The target is a DinB superfamily protein from Mucisphaera calidilacus.

Target sequence: MLAEFKQTLLTGWNANGDYAQRLVADLKEDQWTHQPGPGMNHPAWVLAHLTAYLDVLEQLLTGGTPADPKDHPFGMQSKPESDLGIYGTPEALVAAYVKGHEAVAGALENADEAAIQRAMPIERWTGRFPKVGDLLGYVMLVHEATHLGQLSAWRRVQGLPSV

Starting binder sequence: SKEERIEELIQEINIQALQIEGFLQGFYYYANPGGGSIPFDKDDVRYLELLFEVLRSTMKELIEVLEEED

In silico complex, binder last:
Amino acid sequence: MLAEFKQTLLTGWNANGDYAQRLVADLKEDQWTHQPGPGMNHPAWVLAHLTAYLDVLEQLLTGGTPADPKDHPFGMQSKPESDLGIYGTPEALVAAYVKGHEAVAGALENADEAAIQRAMPIERWTGRFPKVGDLLGYVMLVHEATHLGQLSAWRRVQGLPSV
Amino acid sequence: SKEERIEELIQEINIQALQIEGFLQGFYYYANPGGGSIPFDKDDVRYLELLFEVLRSTMKELIEVLEEED
């Protein structure tokens, strides 16, 4: 039951994490904020945005009360900026994403039933996700895969090779 | 219980399908504005094949549970 719930999430989570790293592994620094079309999410924004959600997930799973990611500087209302300096170096972005992604996996592995059944501390999510466990599939798997699809399309519209 | 296991498997299938749909929605967010199409490459297909393999495995388990004699 709990172990099978965790395994289902971790299987999709690990597929996402591996694919994300492949999607950015061959990028030159000047590509990280390039927008082939107006408003297109670029790799620096995508990793910074996903990493913001990694911090939220880890806190939710370990008993923290994170701020709503809606209000994060790289949250859902943020726009991709052309200055790479606000995101940091590509190496730092990848390192933060990988570290945070692994920390979420570890937090999930260590979570007990009480952590999964914990009432949602983020008000905006209480209606859709009354308990922390109710949010995990959507944010870990669906939200992340959506942004990976955006990143894959970003590569394809430029004619970049497969990864 | 058998009933609890069925409910778990249905929820697993739902989220696995939504992961695939999420990728496609994200991909086509940029791919649609001129009516043109952007082909998947082999690594997109590899990622999708992994996700579909997991989904099919979960569906097979559900079918087996539903076919069990009580």
């Amino acid at each position: 039951m709990l172990a099978e719930f965790k395994q289902t999430l971790l299987t999709g989570w690990n597929a996402n994490g591996d694919y994300a790293q492949r999607l950015v592994a061959d990028l030159k620094e000047d590509q990280w904020t390039h927008q082939p079309g107006p408003g297109m999410n670029h790799p620096a924004w995508v990793l910074a945005h996903l990493t913001a959600y990694l911090d939220v997930l880890e806190q939710l799973l370990t008993g923290g009360t994170p701020a709503d990611p809606k209000d994060h500087p790289f949250g859902m209302q943020s726009k991709p900026e052309s200055d790479l300096g606000i995101y940091g170096t590509p190496e730092a972005l990848v390192a933060a994403y990988v570290k945070g992604h692994e920390a979420v996996a570890g937090a999930l592995e260590n979570a007990d039933e009480a952590a999964i059944q914990r009432a949602m501390p983020i008000e905006r999510w209480t209606g859709r996700f009354p308990k922390v466990g109710d949010l995990l599939g959507y944010v870990m798997l669906v939200h992340e895969a959506t942004h990976l699809g955006q990143l894959s399309a970003w590569r394809r519209v430029q004619g970049l090779p497969s990864v | 219980s058998k009933e609890e296991r069925i409910e778990e498997l249905i929820q697993e299938i739902n989220i696995q399908a939504l992961q695939i749909e999420g990728f496609l929605q994200g991909f086509y967010y940029y791919a649609n504005p001129g009516g043109g199409s952007i082909p998947f490459d082999k690594d997109d297909v590899r990622y999708l094949e992994l996700l579909f393999e997991v989904l099919r495995s979960t569906m097979k388990e559900l079918i087996e549970v539903l076919e069990e004699e009580d």

The structures and binding effects described here, however plausible, are computed predictions rather than measurements.

The first candidate carries F23->L in the binder's first helix, where the phenylalanine ring nestles among target residues Y19, A145, L148, G149 and S152. The result is a large predicted loss. The binder can no longer be placed reliably on the target. Leucine is hydrophobic too, but it probably cannot fill the space that the small A145, G149 and S152 leave for a broad ring.

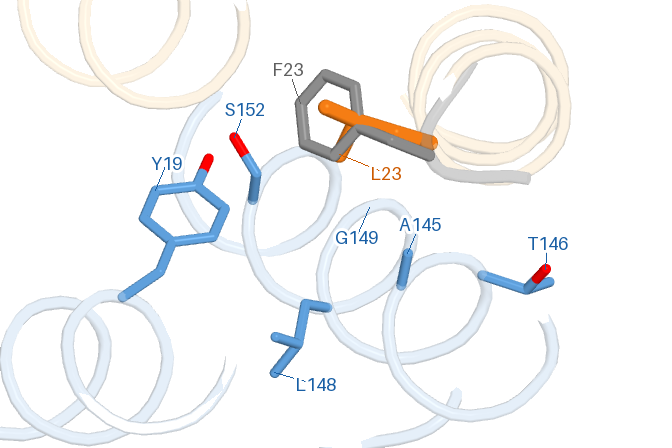
F23->L, with the old side chain in gray, the new one in orange and target residues Y19, A145, L148, G149 and S152 in blue. The close-ups each come from a single predicted structure, whose polar contacts are dashed; the text counts only contacts that most of the models share.

One helical turn along, F27->L replaces a ring that lies against the target's G149, S152, A153 and R156. This candidate is a much poorer predicted binder, again with no dependable binding position. The neighboring phenylalanines seem to cover one continuous patch that needs the bulk of both. The starting design remains the parent sequence.

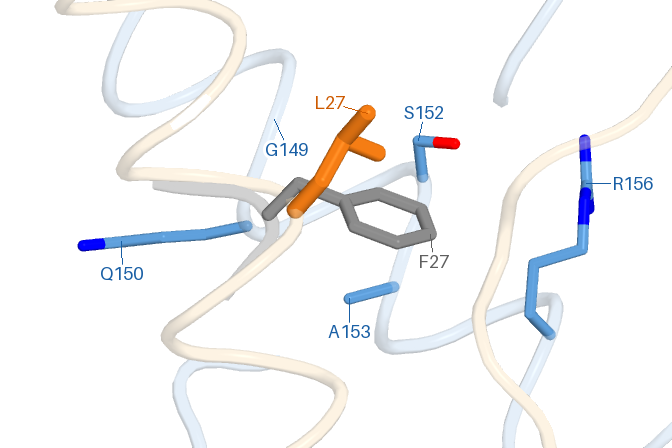
F27->L, overlaid on the parent's pose beside target residues G149, S152, A153 and R156.

G34->I adds a side chain at the end of the first helix, where glycine makes no lasting contact with the target. The predicted gain is large, and the mutation enters the parent sequence. I34 reaches the target's M40 and V157, while binder Y30 picks up a contact with target W154. The likely benefit is that a branched hydrocarbon now covers nonpolar surface that glycine cannot reach.

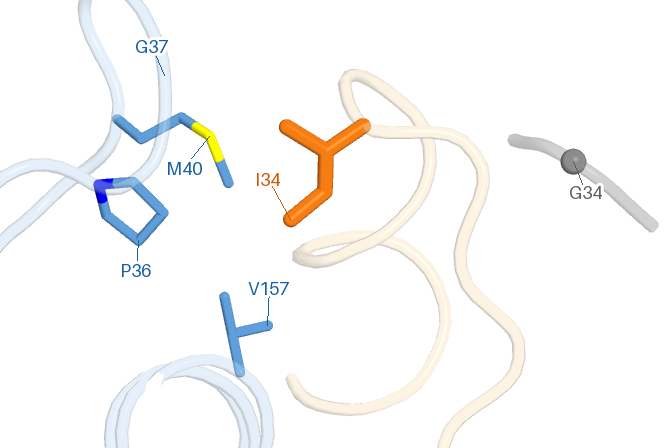
G34->I near target residues P36, G37, M40 and V157, with the old binder overlaid on the new pose.

Y30->I removes a first-helix tyrosine that touches the target's P36, M40, N41, Q150, A153 and W154 and hydrogen-bonds to the N41 backbone. A large predicted loss follows. Isoleucine retains only M40, Q150 and A153, and binder residues E12, F27 and V54 lose interactions as well. In this parent sequence, the tyrosine's reach toward the target loop around M40 appears to help seat the binder.

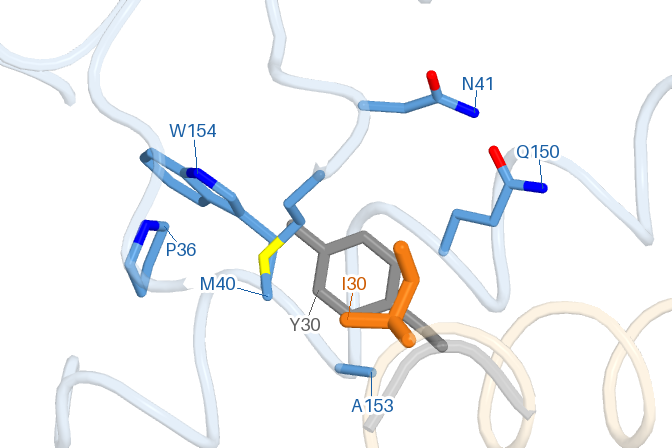
Y30->I among target residues P36, M40, N41, Q150, A153 and W154.

In the second helix, Y47->H changes a residue that rests on the target's A15 and Y19 and hydrogen-bonds to N16. The candidate is a far poorer predicted binder. Histidine still meets A15 and Y19 but misses the N16 bond, plausibly because it is shorter. Contacts also shift at binder Y30, which leaves target A153 and W154 and gains a hydrogen bond to N41.

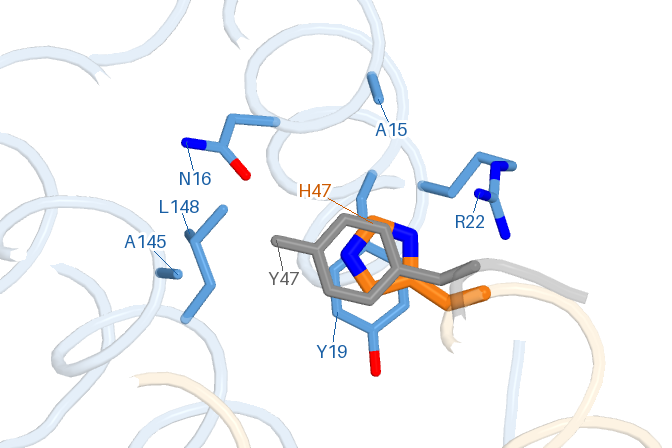
Y47->H beside target residues A15, N16 and Y19.

F40->L alters the loop between the binder's helices, at a position with no consistent target contact. It yields a better predicted binder and is carried forward. L40 also stays off the target, but nearby D43 now touches target Y19, and the backbone of binder D44 hydrogen-bonds to that same tyrosine. The effect is presumably indirect, with a smaller loop residue letting the start of the second helix settle closer.

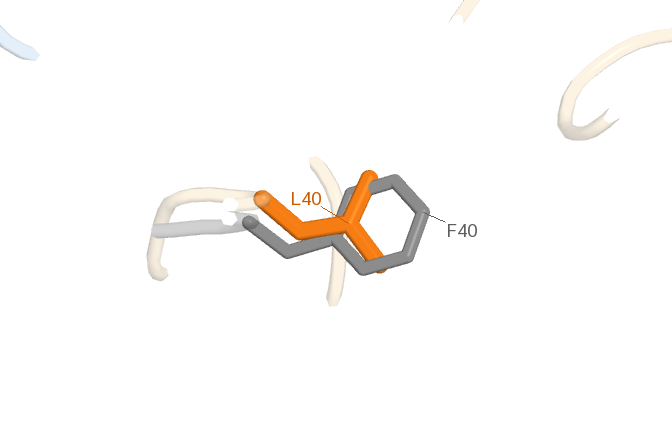
F40->L in the binder's loop, with no target residue near enough to be drawn.

The next candidate combines Q19->I/F27->L/D43->E/R46->V. Binder Q19 hydrogen-bonds to the target's N16 and G12 backbone and touches L141, while F27 covers the patch around target A153. Binder D43 meets the target's Y19, S162 and V163 and forms a salt bridge with R22, which also lies near the like-charged binder R46. Together the mutations bring a large predicted loss. No reliable complex emerges to inspect. F27->L is already damaging alone and may be explanation enough, so the other mutations cannot be judged.

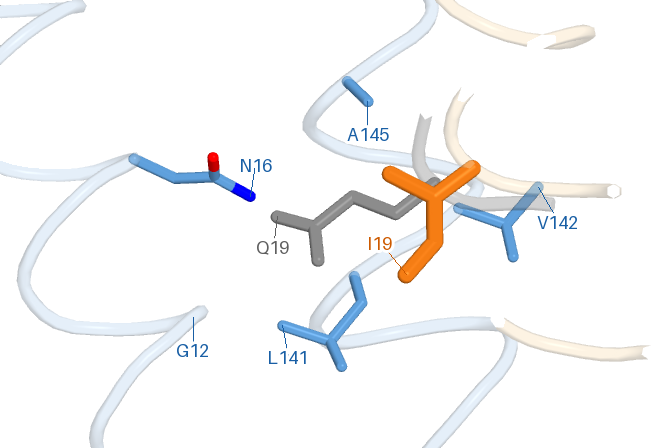
The Q19->I mutation with target residues G12, N16, L141, V142 and A145.

D41->E lengthens a binder loop residue that touches the target's S162 and forms a salt bridge with R156. This is a poorer predicted binder. Glutamate still lies against R156 but loses the salt bridge and S162. Binder K42 also leaves S162, and the newly gained contacts of D43 and D44 with target Y19 disappear. Keeping the charge does not seem to preserve the local fit.

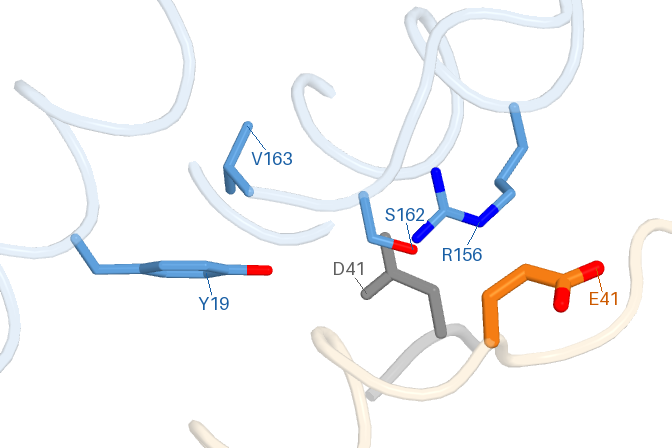
D41->E near target residues Y19, R156, S162 and V163.

D41->Q replaces the same aspartate, with its R156 salt bridge and S162 contact, by a neutral amide. The outcome is a predicted gain, and Q41 joins the parent sequence. Like glutamate, glutamine touches only R156, and binder K42 again leaves S162. This time, however, the contacts with target Y19 survive, and binder D43 adds a hydrogen bond to it. Comparing the two substitutions suggests that the hold on Y19 matters more than the salt bridge.

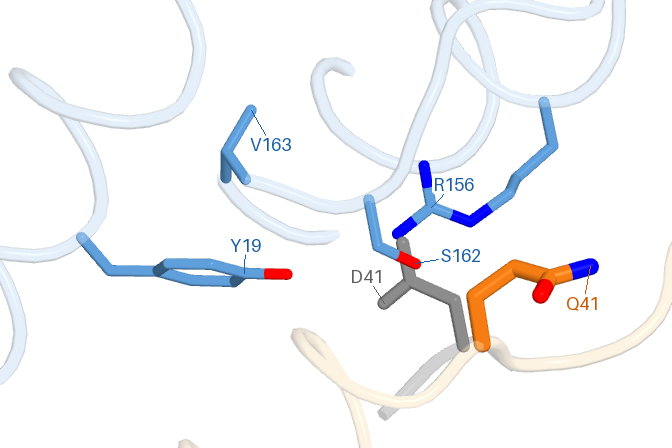
D41->Q near target residues Y19, R156, S162 and V163.

L18->F/Q19->S/G26->A/Q41->S changes both the first helix and the loop. L18 contacts target V142, Q19 bonds to target G12 and N16, G26 grazes target T146, G149 and Q150, and Q41 leans on target R156. The candidate is a much poorer predicted binder, and its position on the target becomes uncertain. Added bulk at 18 or 26 could crowd the interface, or serine could fall short of the glutamines' partners, but these possibilities cannot be separated.

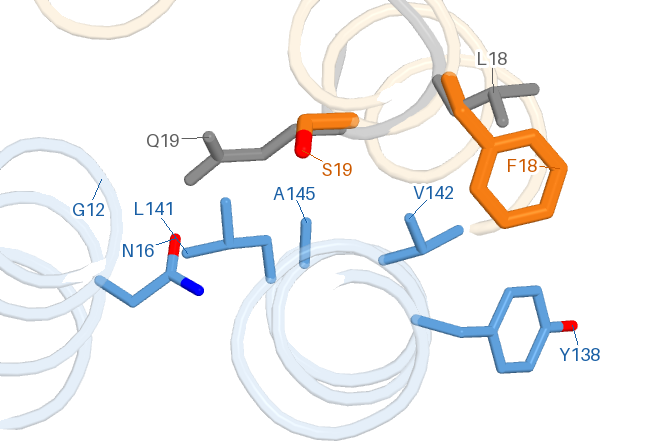
Q19->S and L18->F, overlaid on the parent's pose near target residues G12, N16, L141 and V142.

E8->Y/E12->Q/F23->M/F27->G runs along the first helix. E8 touches target M1, E12 hydrogen-bonds to target T8, and the phenylalanines cover the target helix from A145 to R156. The predicted loss is large, with no trustworthy arrangement of the two proteins. Removing both rings is the likeliest cause, given the earlier leucine results, although this candidate isolates none of its mutations.

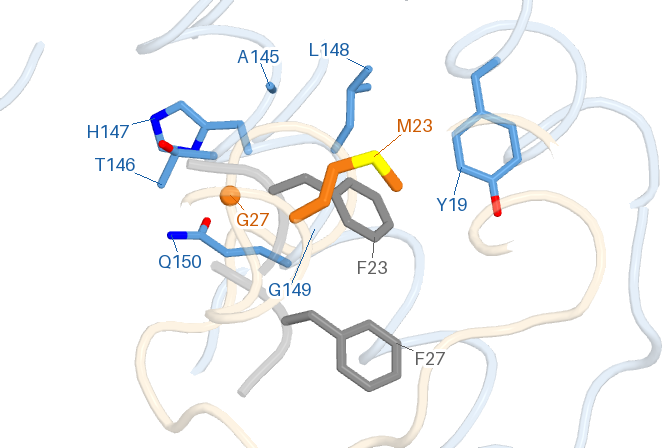
F23->M and F27->G, overlaid on the parent's pose near target residues Y19, A145, L148 and G149.

E12->L puts a hydrophobic side chain where the first-helix glutamate touches and hydrogen-bonds to target T8. Predicted binding is essentially unchanged, so the parent sequence stays. Leucine gives up the bond but lies against both F5 and T8 of the target, apparently an even trade.

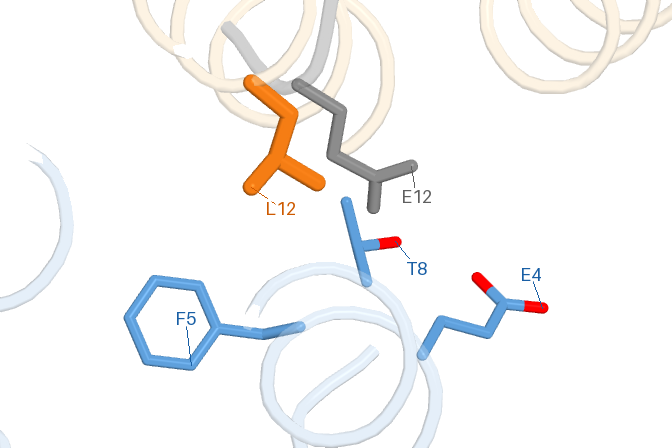
E12->L beside target residues E4, F5 and T8.

That mutation returns in E12->L/Y30->T/P33->I/K42->D. In the parent sequence, E12 bonds to target T8, Y30 spans the target's M40 loop and the helix around A153, P33 touches target M40, and K42 only brushes target S162. The combination is a better predicted binder, and all four mutations are kept.

L12 again meets F5 and T8, and D42 remains marginal. T30 keeps only target M40, Q150 and A153, just as isoleucine does there. However, I33 now extends across the target's G37, P38 and M40, while binder I34 lets go of P36 and M40. One reading is that I33 takes over the grip on this loop and makes a small residue at 30 tolerable, but no single mutation can be given the credit.

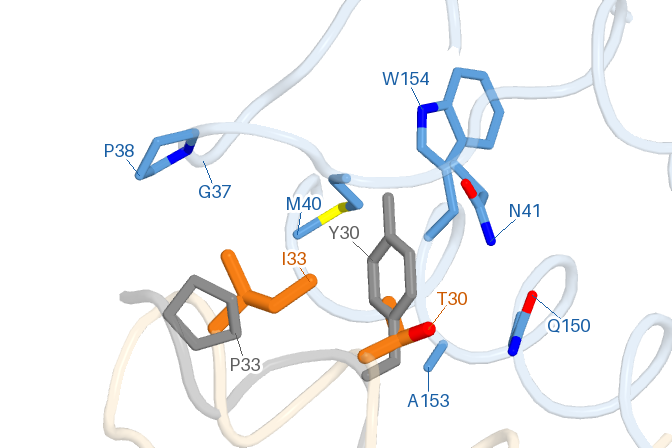
Y30->T and P33->I with target residues G37, P38, M40, N41, Q150, A153 and W154.

I15->Y enlarges a first-helix residue that sits against the target's G137, L141 and V142. There is no clear predicted gain or loss, and I15 stays. Tyrosine keeps G137, adds Y138 and hydrogen-bonds to the target's D134 backbone, but it leaves L141 and V142. The backbone bond from binder G22 to target T146 also goes, so the new interactions may simply offset the lost ones.

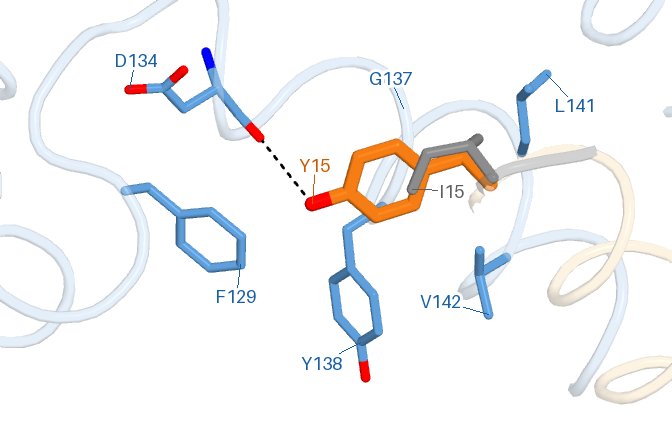
I15->Y among target residues D134, G137, Y138, L141 and V142.

L50->F places a ring on the second helix, where leucine contacts target A15. Predicted binding stays about level, and the mutation is not adopted. Phenylalanine reaches target T11 as well as A15, and binder Q16 gains a contact with target T8. The contacts do not explain why these additions bring no advantage.

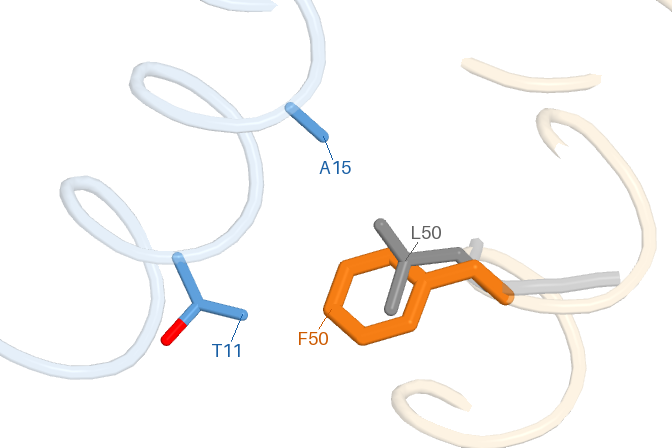
L50->F beside target residues T11 and A15.

Near the start of the first helix, R5->M replaces an arginine that touches target M1 and forms a salt bridge with target E4. The candidate is neither a better nor a poorer predicted binder, and R5 remains. Methionine keeps the M1 contact without the charge pair, suggesting that this peripheral salt bridge contributes little.

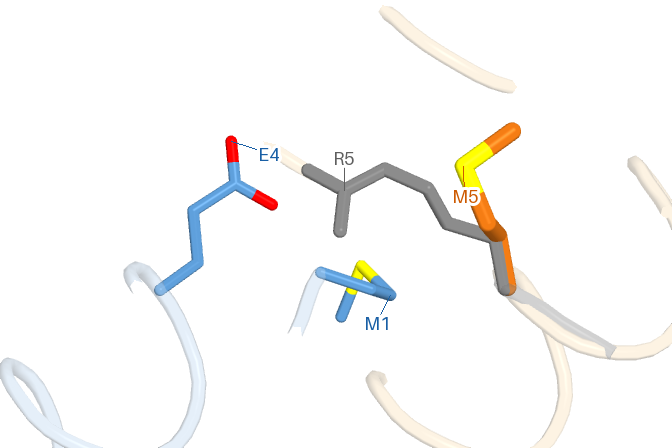
R5->M beside target residues M1 and E4.

The best design overall carries E12->L/Y30->T/P33->I/G34->I/F40->L/D41->Q/K42->D. It is a far better predicted binder than the starting design, and its interface is modelled with confidence.

Final sequence: SKEERIEELIQLINIQALQIEGFLQGFYYTANIIGGSIPLQDDDVRYLELLFEVLRSTMKELIEVLEEED

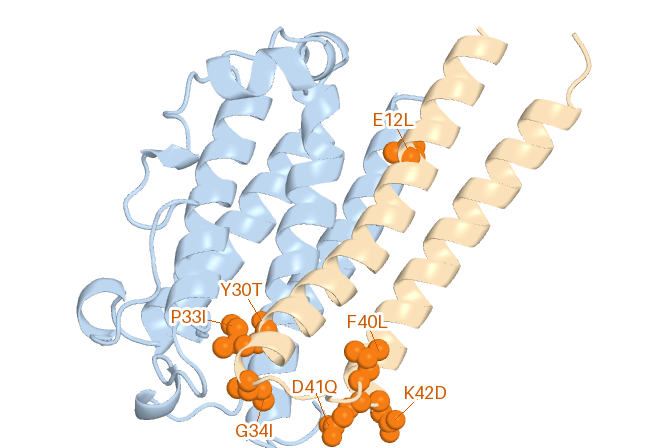
The whole final complex, with the target in pale blue, the binder in pale orange and the side chains that differ from the start as orange spheres.

Against this target, the predictions favor a binder with aromatic rings at 23 and 27, covering the small target residues around G149. They also favor tyrosine at 47, long enough to hydrogen-bond to target N16. Binder Q19 shares that partner, and I15 and L18 supply nonpolar contact around target V142, although Q19 and L18 are never changed alone. The end of the first helix benefits from branched hydrophobic side chains facing the target's M40 loop and V157, most clearly at 34. Leucine at 40 and neutral glutamine at 41 are preferred, probably because they help binder D43 and D44 engage target Y19.

The changes to avoid, by the same predictions, are leucine at 23 or 27, histidine at 47 and glutamate at 41. Shrinking Y30 is risky too: isoleucine alone is costly, and threonine is supported only in a combination that includes I33. Positions 5, 12, 15 and 50 tolerate the single mutations tried, but new contacts there do not by themselves make a better predicted binder.